User: The target is a PE domain-containing protein from Mycobacterium.

Target sequence: MPPDLKVDIEWLRKDAKLWTDSATALAGFANTAAASKINSPFGSPAVGEMSYDPYTLIQDFLDAYNKFCDAVHDRAKVGETSMNGMGATLVAVANSFAATDIPR

Starting minibinder: MLVLTEKELEALARLLLKTFREFGSFGFFKPLMHETLEAFIRFVQYFLGDSKKTRAMVKAYKKTGDPIKALEAFLNA

Predicted complex (target, then binder):
Amino acid sequence: MPPDLKVDIEWLRKDAKLWTDSATALAGFANTAAASKINSPFGSPAVGEMSYDPYTLIQDFLDAYNKFCDAVHDRAKVGETSMNGMGATLVAVANSFAATDIPR
Amino acid sequence: MLVLTEKELEALARLLLKTFREFGSFGFFKPLMHETLEAFIRFVQYFLGDSKKTRAMVKAYKKTGDPIKALEAFLNA
């Protein structure tokens, strides 16, 4: 294997790892967003207590806040998938170069 | 009847501030941060009324348009 091709393959594999490490960080970010949702910090609203203004206000707040957390989670998961895809592509290119006799 | 104390509302405001600081630098999420803060303001107005903390939060939000600055004002009032 030519020395400059070997260096290029090593750099591709190093770059692939940077992408997958970034995907791991995004997975952690997504987990933090999901864990930040408020499930019942005030207790569950009573189902039979309909049309009471404080109940409506807390539900509006929880819905808006949890929707924000869900949006962060969902976007981070898409990013994780995309970055893992980039990493896998770079590994595949590096492996193809290592398996073939490629002119300089 | 649902009753929340000032301390419980402060704890909630600190949680919102932490999540907004962590995630809110991305412009995509800013509309949801505004919706959440506006719901929080209505919620706080119900339990604390026209309190010093409520006024500080509303004033900061009107002045800056920034949910983070509004929450900071609430906690510091």

Expert: All structures and binding outcomes here are computed predictions, not measurements.

User: The first mutant combines L12M in the binder's first helix with L32I and F43W in its second. The starting parent has no reliable docked position, so the old contacts are unknown. Does the mutant show enhanced predicted affinity over the parent?

Expert: No, predicted affinity is diminished. The mutant cannot be placed reliably either, so contacts offer no explanation, and no single mutation can be blamed.

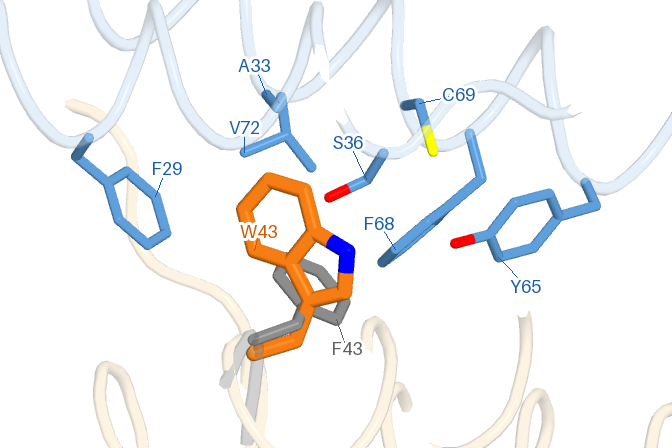
F43W near target F29, Y65 and F68, with the old binder laid onto the new pose, the old side chain gray, the new one orange and target residues blue. These views use one predicted model apiece and draw its polar contacts as dashes; only those that persist from model to model count as bonds in the text.

User: What is the expected affinity change for L4R, in the binder's opening loop, with F29Y and F40R in helix 2?

Expert: A decrease is expected, and the binding mode stays uncertain. Putting charges in place of two hydrophobic side chains could disturb packing, but the three effects cannot be separated.

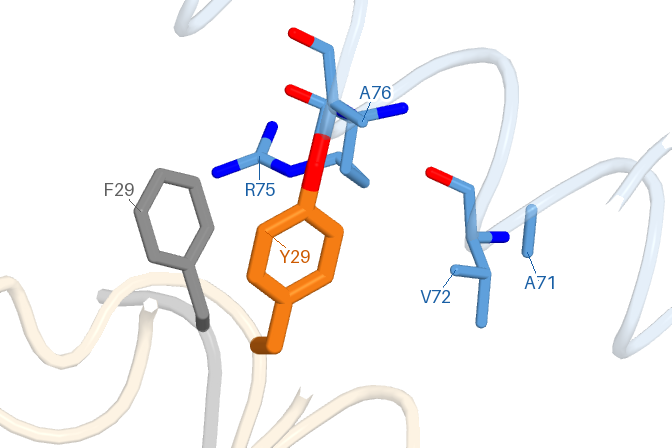
Binder F29Y near target A71, V72 and R75, with the old binder laid onto the new pose.

User: Take L16V in helix 1 with A39W and Y46M in helix 2. Does this mutant retain, exceed or fall short of the parent's predicted binding?

Expert: It is predicted to retain it. Neither design docks convincingly, so the tie says little about what these positions tolerate.

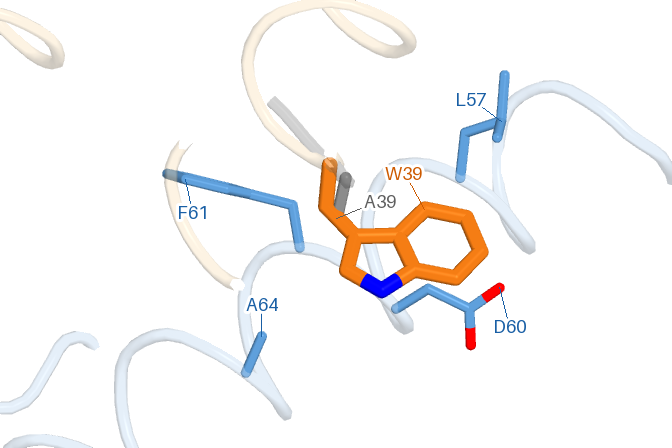
Binder A39W beside target L57, D60, F61 and A64.

User: Is the mutant with L12V and L15F in helix 1 and F43L in helix 2 predicted to improve on the parent?

Expert: No, it comes out roughly equal. These mutations trade one hydrophobic side chain for another, and the binder's placement remains unresolved. The starting design is still the parent.

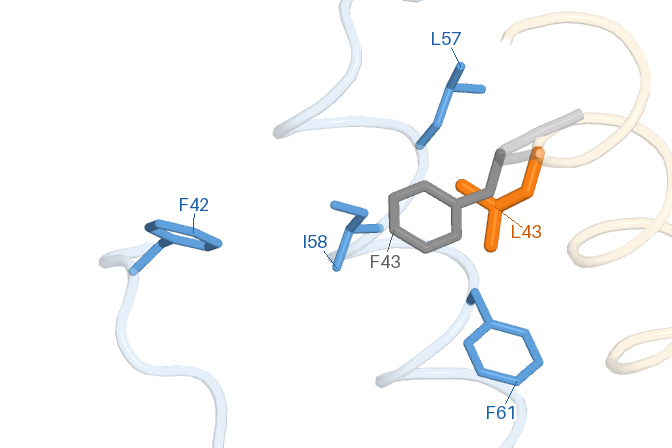
Binder F43L among target F42, L57, I58 and F61.

User: Assuming F40V alone were built, shrinking a side chain in helix 2, would it beat the parent at binding the target?

Expert: Probably not; it is predicted to fall short. There are no trustworthy contacts to compare. The earlier mutant containing F40R also lost ground, so the aromatic ring may supply packing that neither replacement can.

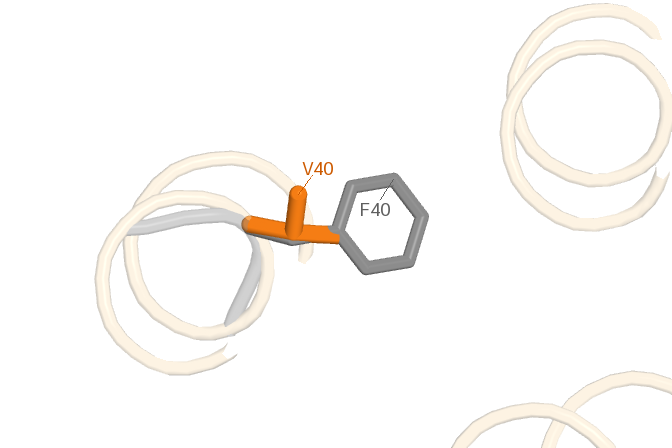
Binder F40V, with the old binder laid onto the new pose and no target residue close enough to draw.

User: Does F20M in helix 1, together with E35D and F43W in helix 2, enhance predicted affinity?

Expert: No, modelled affinity is diminished, again without a dependable pose. Both mutants containing F43W fare worse, but each carries other mutations, so the tryptophan is only a suspect.

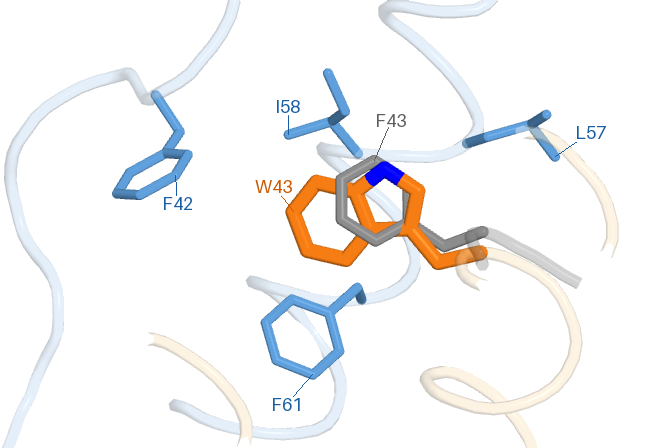
Binder F43W among target F42, L57, I58 and F61.

User: L15K puts a long, positively charged side chain in helix 1, where the leucine's contacts are unknown. What affinity change is expected?

Expert: An increase is predicted, and the binder now takes up a well-defined position, with K15 lying against target I38 and Y65. Lysine can pack through its hydrocarbon stem while its charged tip stays in water. That may suit the edge of this site better than a wholly hydrophobic residue. This mutant becomes the parent.

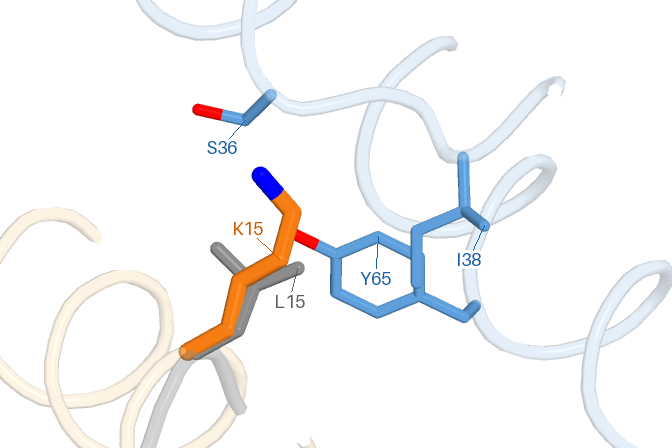
Binder L15K beside target S36, I38 and Y65.

User: Next come L2S, F29M and M33W. In the opening loop, binder L2 touches target F42, P54, Y55 and I58, and its backbone hydrogen-bonds to Y55. In helix 2, binder F29 meets target F68, A71, V72 and R75, while binder M33 also rests on F68. Is predicted binding retained, exceeded or reduced?

Expert: It falls far short of the parent in the prediction, and the defined pose is lost. The mutations alter hydrophobic contacts at both ends of the site at once, which may be why, though their individual shares are unknown.

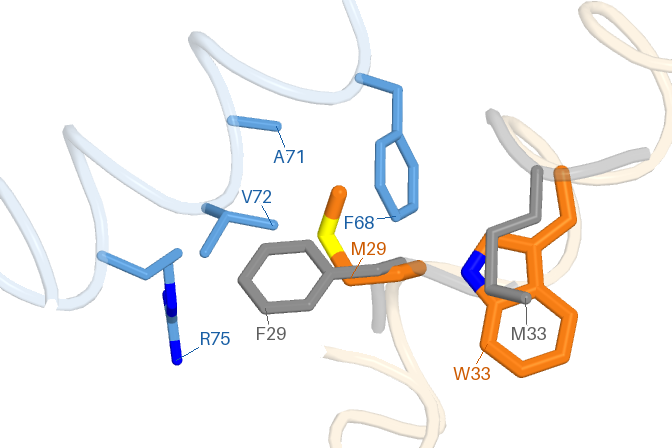
Binder F29M and M33W near target F68, A71, V72 and R75.

User: L2F alone replaces that same leucine against target F42, P54, Y55 and I58. Is it predicted to be an improvement?

Expert: No, the two are roughly equal in the prediction. F2 touches the same residues, though without the backbone hydrogen bond to target Y55. This patch seems to accept a larger hydrophobic group without rewarding it, and the parent keeps L2.

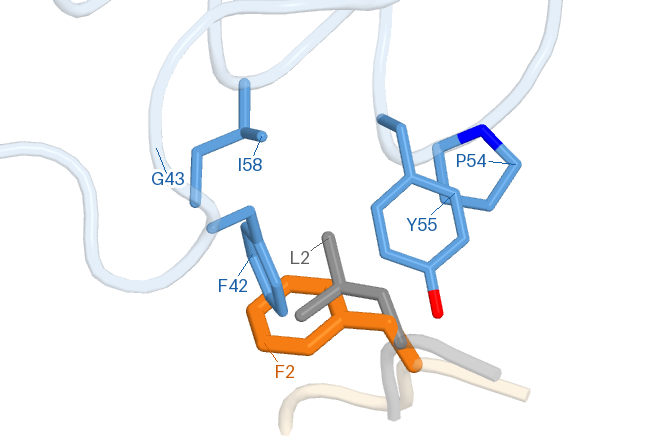
Binder L2F beside target F42, P54, Y55 and I58.

User: Binder F28, in helix 2, leans on target R75. If F28W were built, would it beat the parent?

Expert: Probably not; they are expected to be even. W28 also lies against target R75. Either aromatic ring can cover part of an arginine side chain, and the larger one finds no new partner.

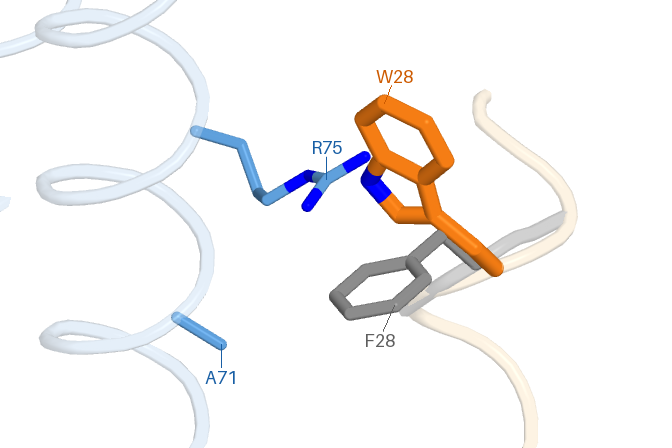
Binder F28W beside target A71 and R75.

User: Binder L16, in helix 1, contacts target F61 and Y65. Does L16T show enhanced predicted affinity over the parent?

Expert: Yes, predicted affinity is enhanced. T16 keeps the contact with target Y65 and no longer reaches F61, so added contact at this position is not the reason. A shorter side chain may let the helix sit more comfortably against these rings. The similarly sized valine brought no gain earlier, but it came with other mutations in a binder that did not dock reliably. L16T joins L15K in the parent.

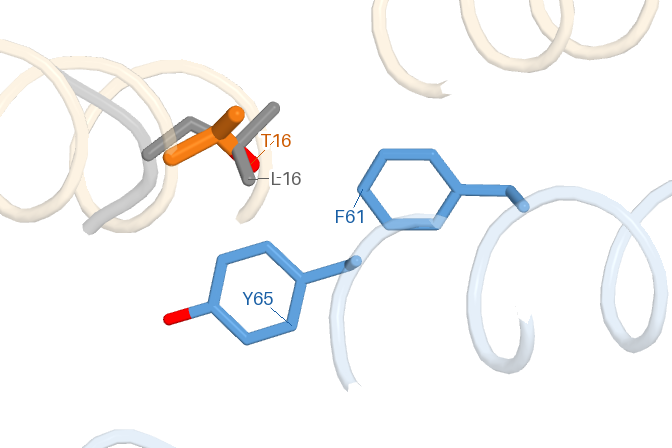
Binder L16T facing target F61 and Y65.

User: Binder Y46, late in helix 2, rests on target P54 and L57. What is the expected affinity change for Y46N?

Expert: None to speak of is predicted. N46 still touches target L57, but both it and binder F47 lose contact with target P54. Those contacts apparently contribute little, and the parent stays as it is.

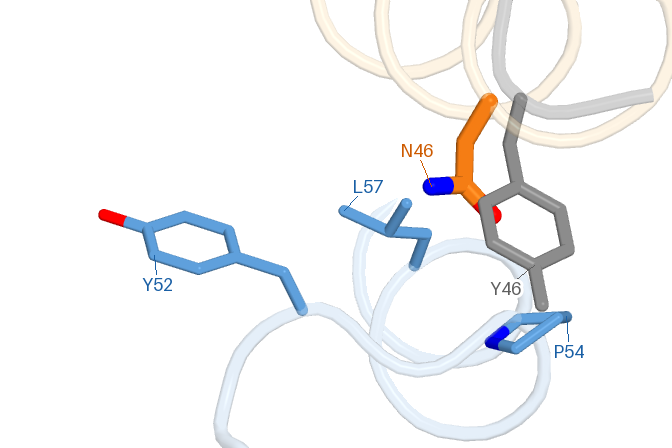
Binder Y46N near target Y52, P54 and L57.

User: Binder L32, in helix 2, sits against target K67 and F68. Determine whether L32E retains, exceeds or falls short of the parent's predicted binding.

Expert: It is computed to retain it. E32 touches target F68 and A71 and makes no salt bridge with K67, despite their opposite charges. The glutamate's hydrocarbon portion may replace enough of the leucine's packing to break even.

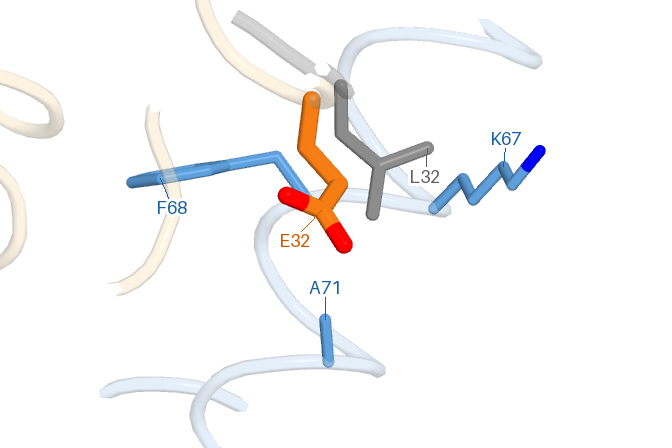
Binder L32E beside target K67, F68 and A71.

User: In the current parent, binder K15 contacts only target I38. Is K15R predicted to be an improvement?

Expert: No, it is modelled as roughly equal. R15 keeps the contact with target I38 and adds hydrogen bonds to the backbone of target S36 and K37. Such bonds may gain little because they replace bonds to water. Either long, positive side chain seems to serve, and K15 stays.

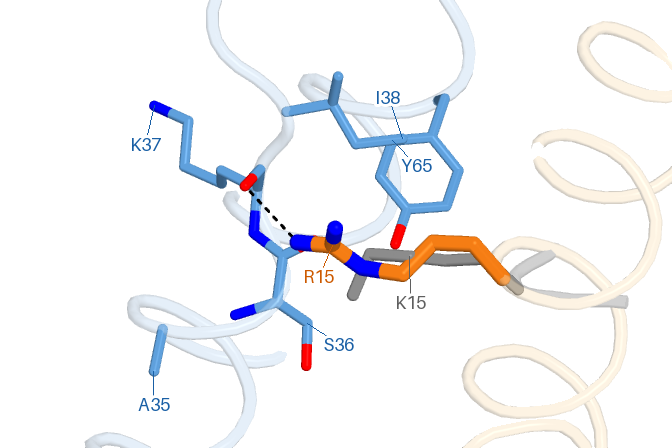
Binder K15R near target S36, K37 and I38.

User: Binder E35, midway along helix 2, lies against target A64. Assuming E35D were built, would it outdo the parent?

Expert: Probably not; predicted binding is even. The shorter D35 only grazes target A64, while the backbone of binder L2 regains a hydrogen bond to target Y55 that the current parent lacks. Position 35 appears peripheral.

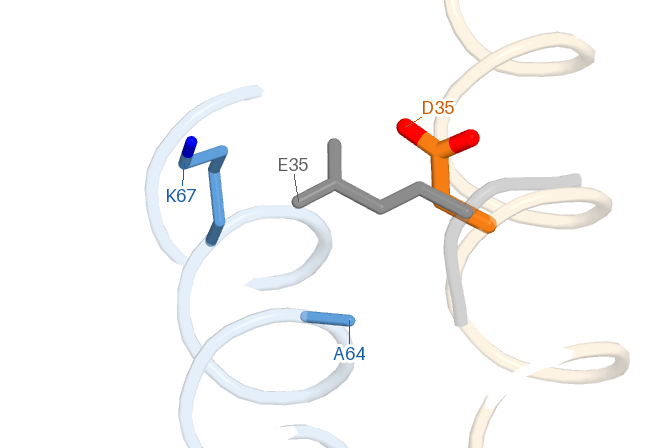
Binder E35D beside target A64 and K67.

User: Binder M33, in helix 2, presses on target F68. Does M33F enhance predicted affinity?

Expert: No, computed affinity is diminished. F33 still meets target F68, and binder E22 gains a contact with target T32, but binder T36 loses its hydrogen bond to the backbone of target Y65. A rigid ring may shift the helix where flexible methionine adapts. That would also fit the poor showing of the mutant containing M33W, although it had other changes. M33 stays.

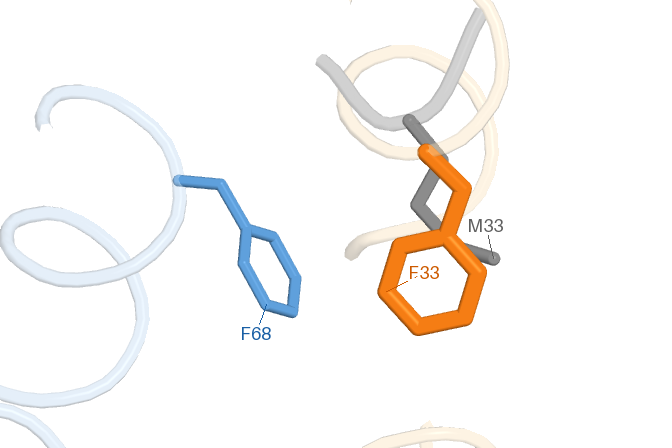
Binder M33F against target F68.

User: Consider F23L, F29V and F43L together. Binder F23, in helix 1, touches target F29, T32, A33, F68 and V72. In helix 2, binder F29 touches target F68, A71, V72 and R75, and binder F43 touches target L57 and I58. What affinity change is expected?

Expert: An increase is expected. L23 keeps the old contacts except target F29, V29 touches only target F68, and L43 still meets target L57 and I58. Meanwhile, binder F28 gains contact with target A71 and V72. Smaller aliphatic side chains may let the helices settle and give F28 room, though no one mutation can be credited. All three pass into the parent.

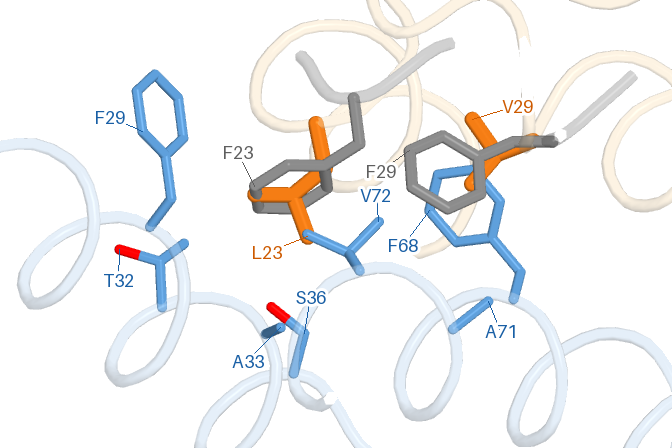
Binder F23L and F29V near target F29, T32, A33, F68, A71 and V72.

User: Binder T16 rests on target Y65. Does T16W retain, exceed or fall short of this parent's predicted binding?

Expert: It is predicted to fall far short. W16 touches both target F61 and Y65, as leucine did, and both of these larger residues do worse than threonine. The likely reason is crowding, with the bulky ring hindering the fit of the surrounding interface. T16 stays.

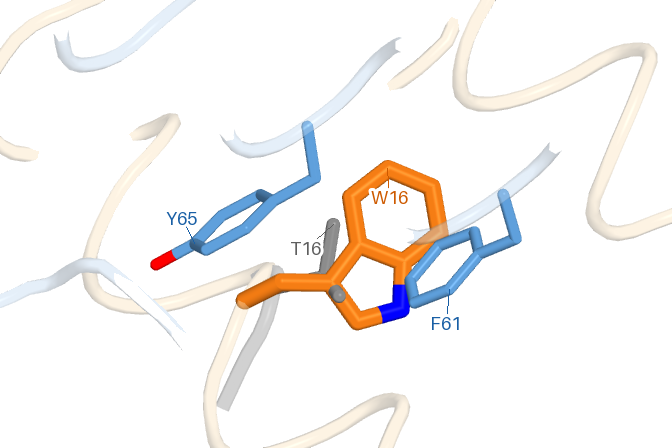
Binder T16W facing target F61 and Y65.

User: Binder L2 still lies against target F42, P54, Y55 and I58. Is L2H predicted to improve on the parent?

Expert: No, predicted binding is roughly equal. The more polar H2 merely brushes target I58, while binder L43 picks up target F61. That contact may compensate, or the loop may matter less than its many neighbors suggest. The parent is unchanged.

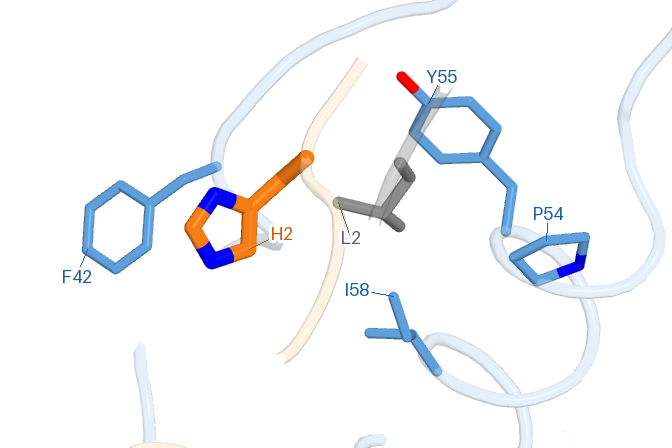
Binder L2H near target F42, P54, Y55 and I58.

User: Which design is best overall?

Expert: It is the one carrying L15K, L16T, F23L, F29V and F43L. Its predicted binding is far better than that of the starting design, and its interface is modelled with confidence.

Final sequence: MLVLTEKELEALARKTLKTFRELGSFGFVKPLMHETLEAFIRLVQYFLGDSKKTRAMVKAYKKTGDPIKALEAFLNA

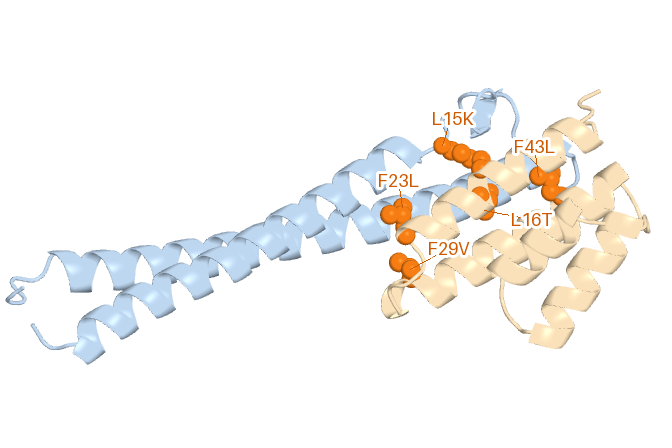
The whole final complex, with the target pale blue, the binder pale orange and the side chains that differ from the start shown as orange spheres.

User: What does this target want from a binder?

Expert: The predictions favor a mostly hydrophobic face fitted around target F61, Y65 and F68. Binder L12, A39 and F40 cover target F61, while binder F20, L23, V29, L32 and M33 surround target F68. Two binder threonines add hydrogen bonds, T19 to target Y65 and T36 to the backbone of target A64 and Y65, though neither is tested by mutation. At one end, binder F28 covers target A71, V72 and R75; at the other, binder L43 meets target L57 and I58.

The clearest preferences on the binder are a long, positive side chain at 15, a small one such as threonine at 16, and flexible methionine at 33. Aliphatic residues at 23, 29 and 43 are favored as a set over phenylalanines, and either tested ring suits 28. Positions 2, 32, 35 and 46 tolerate the single mutations tried, without gain.

The predictions argue against bulk at 16, an aromatic ring at 33 and, less certainly, removing the ring at 40. Against this target, they favor side chains sized to fit around its aromatic residues, and extra contacts or hydrogen bonds do not by themselves improve predicted binding.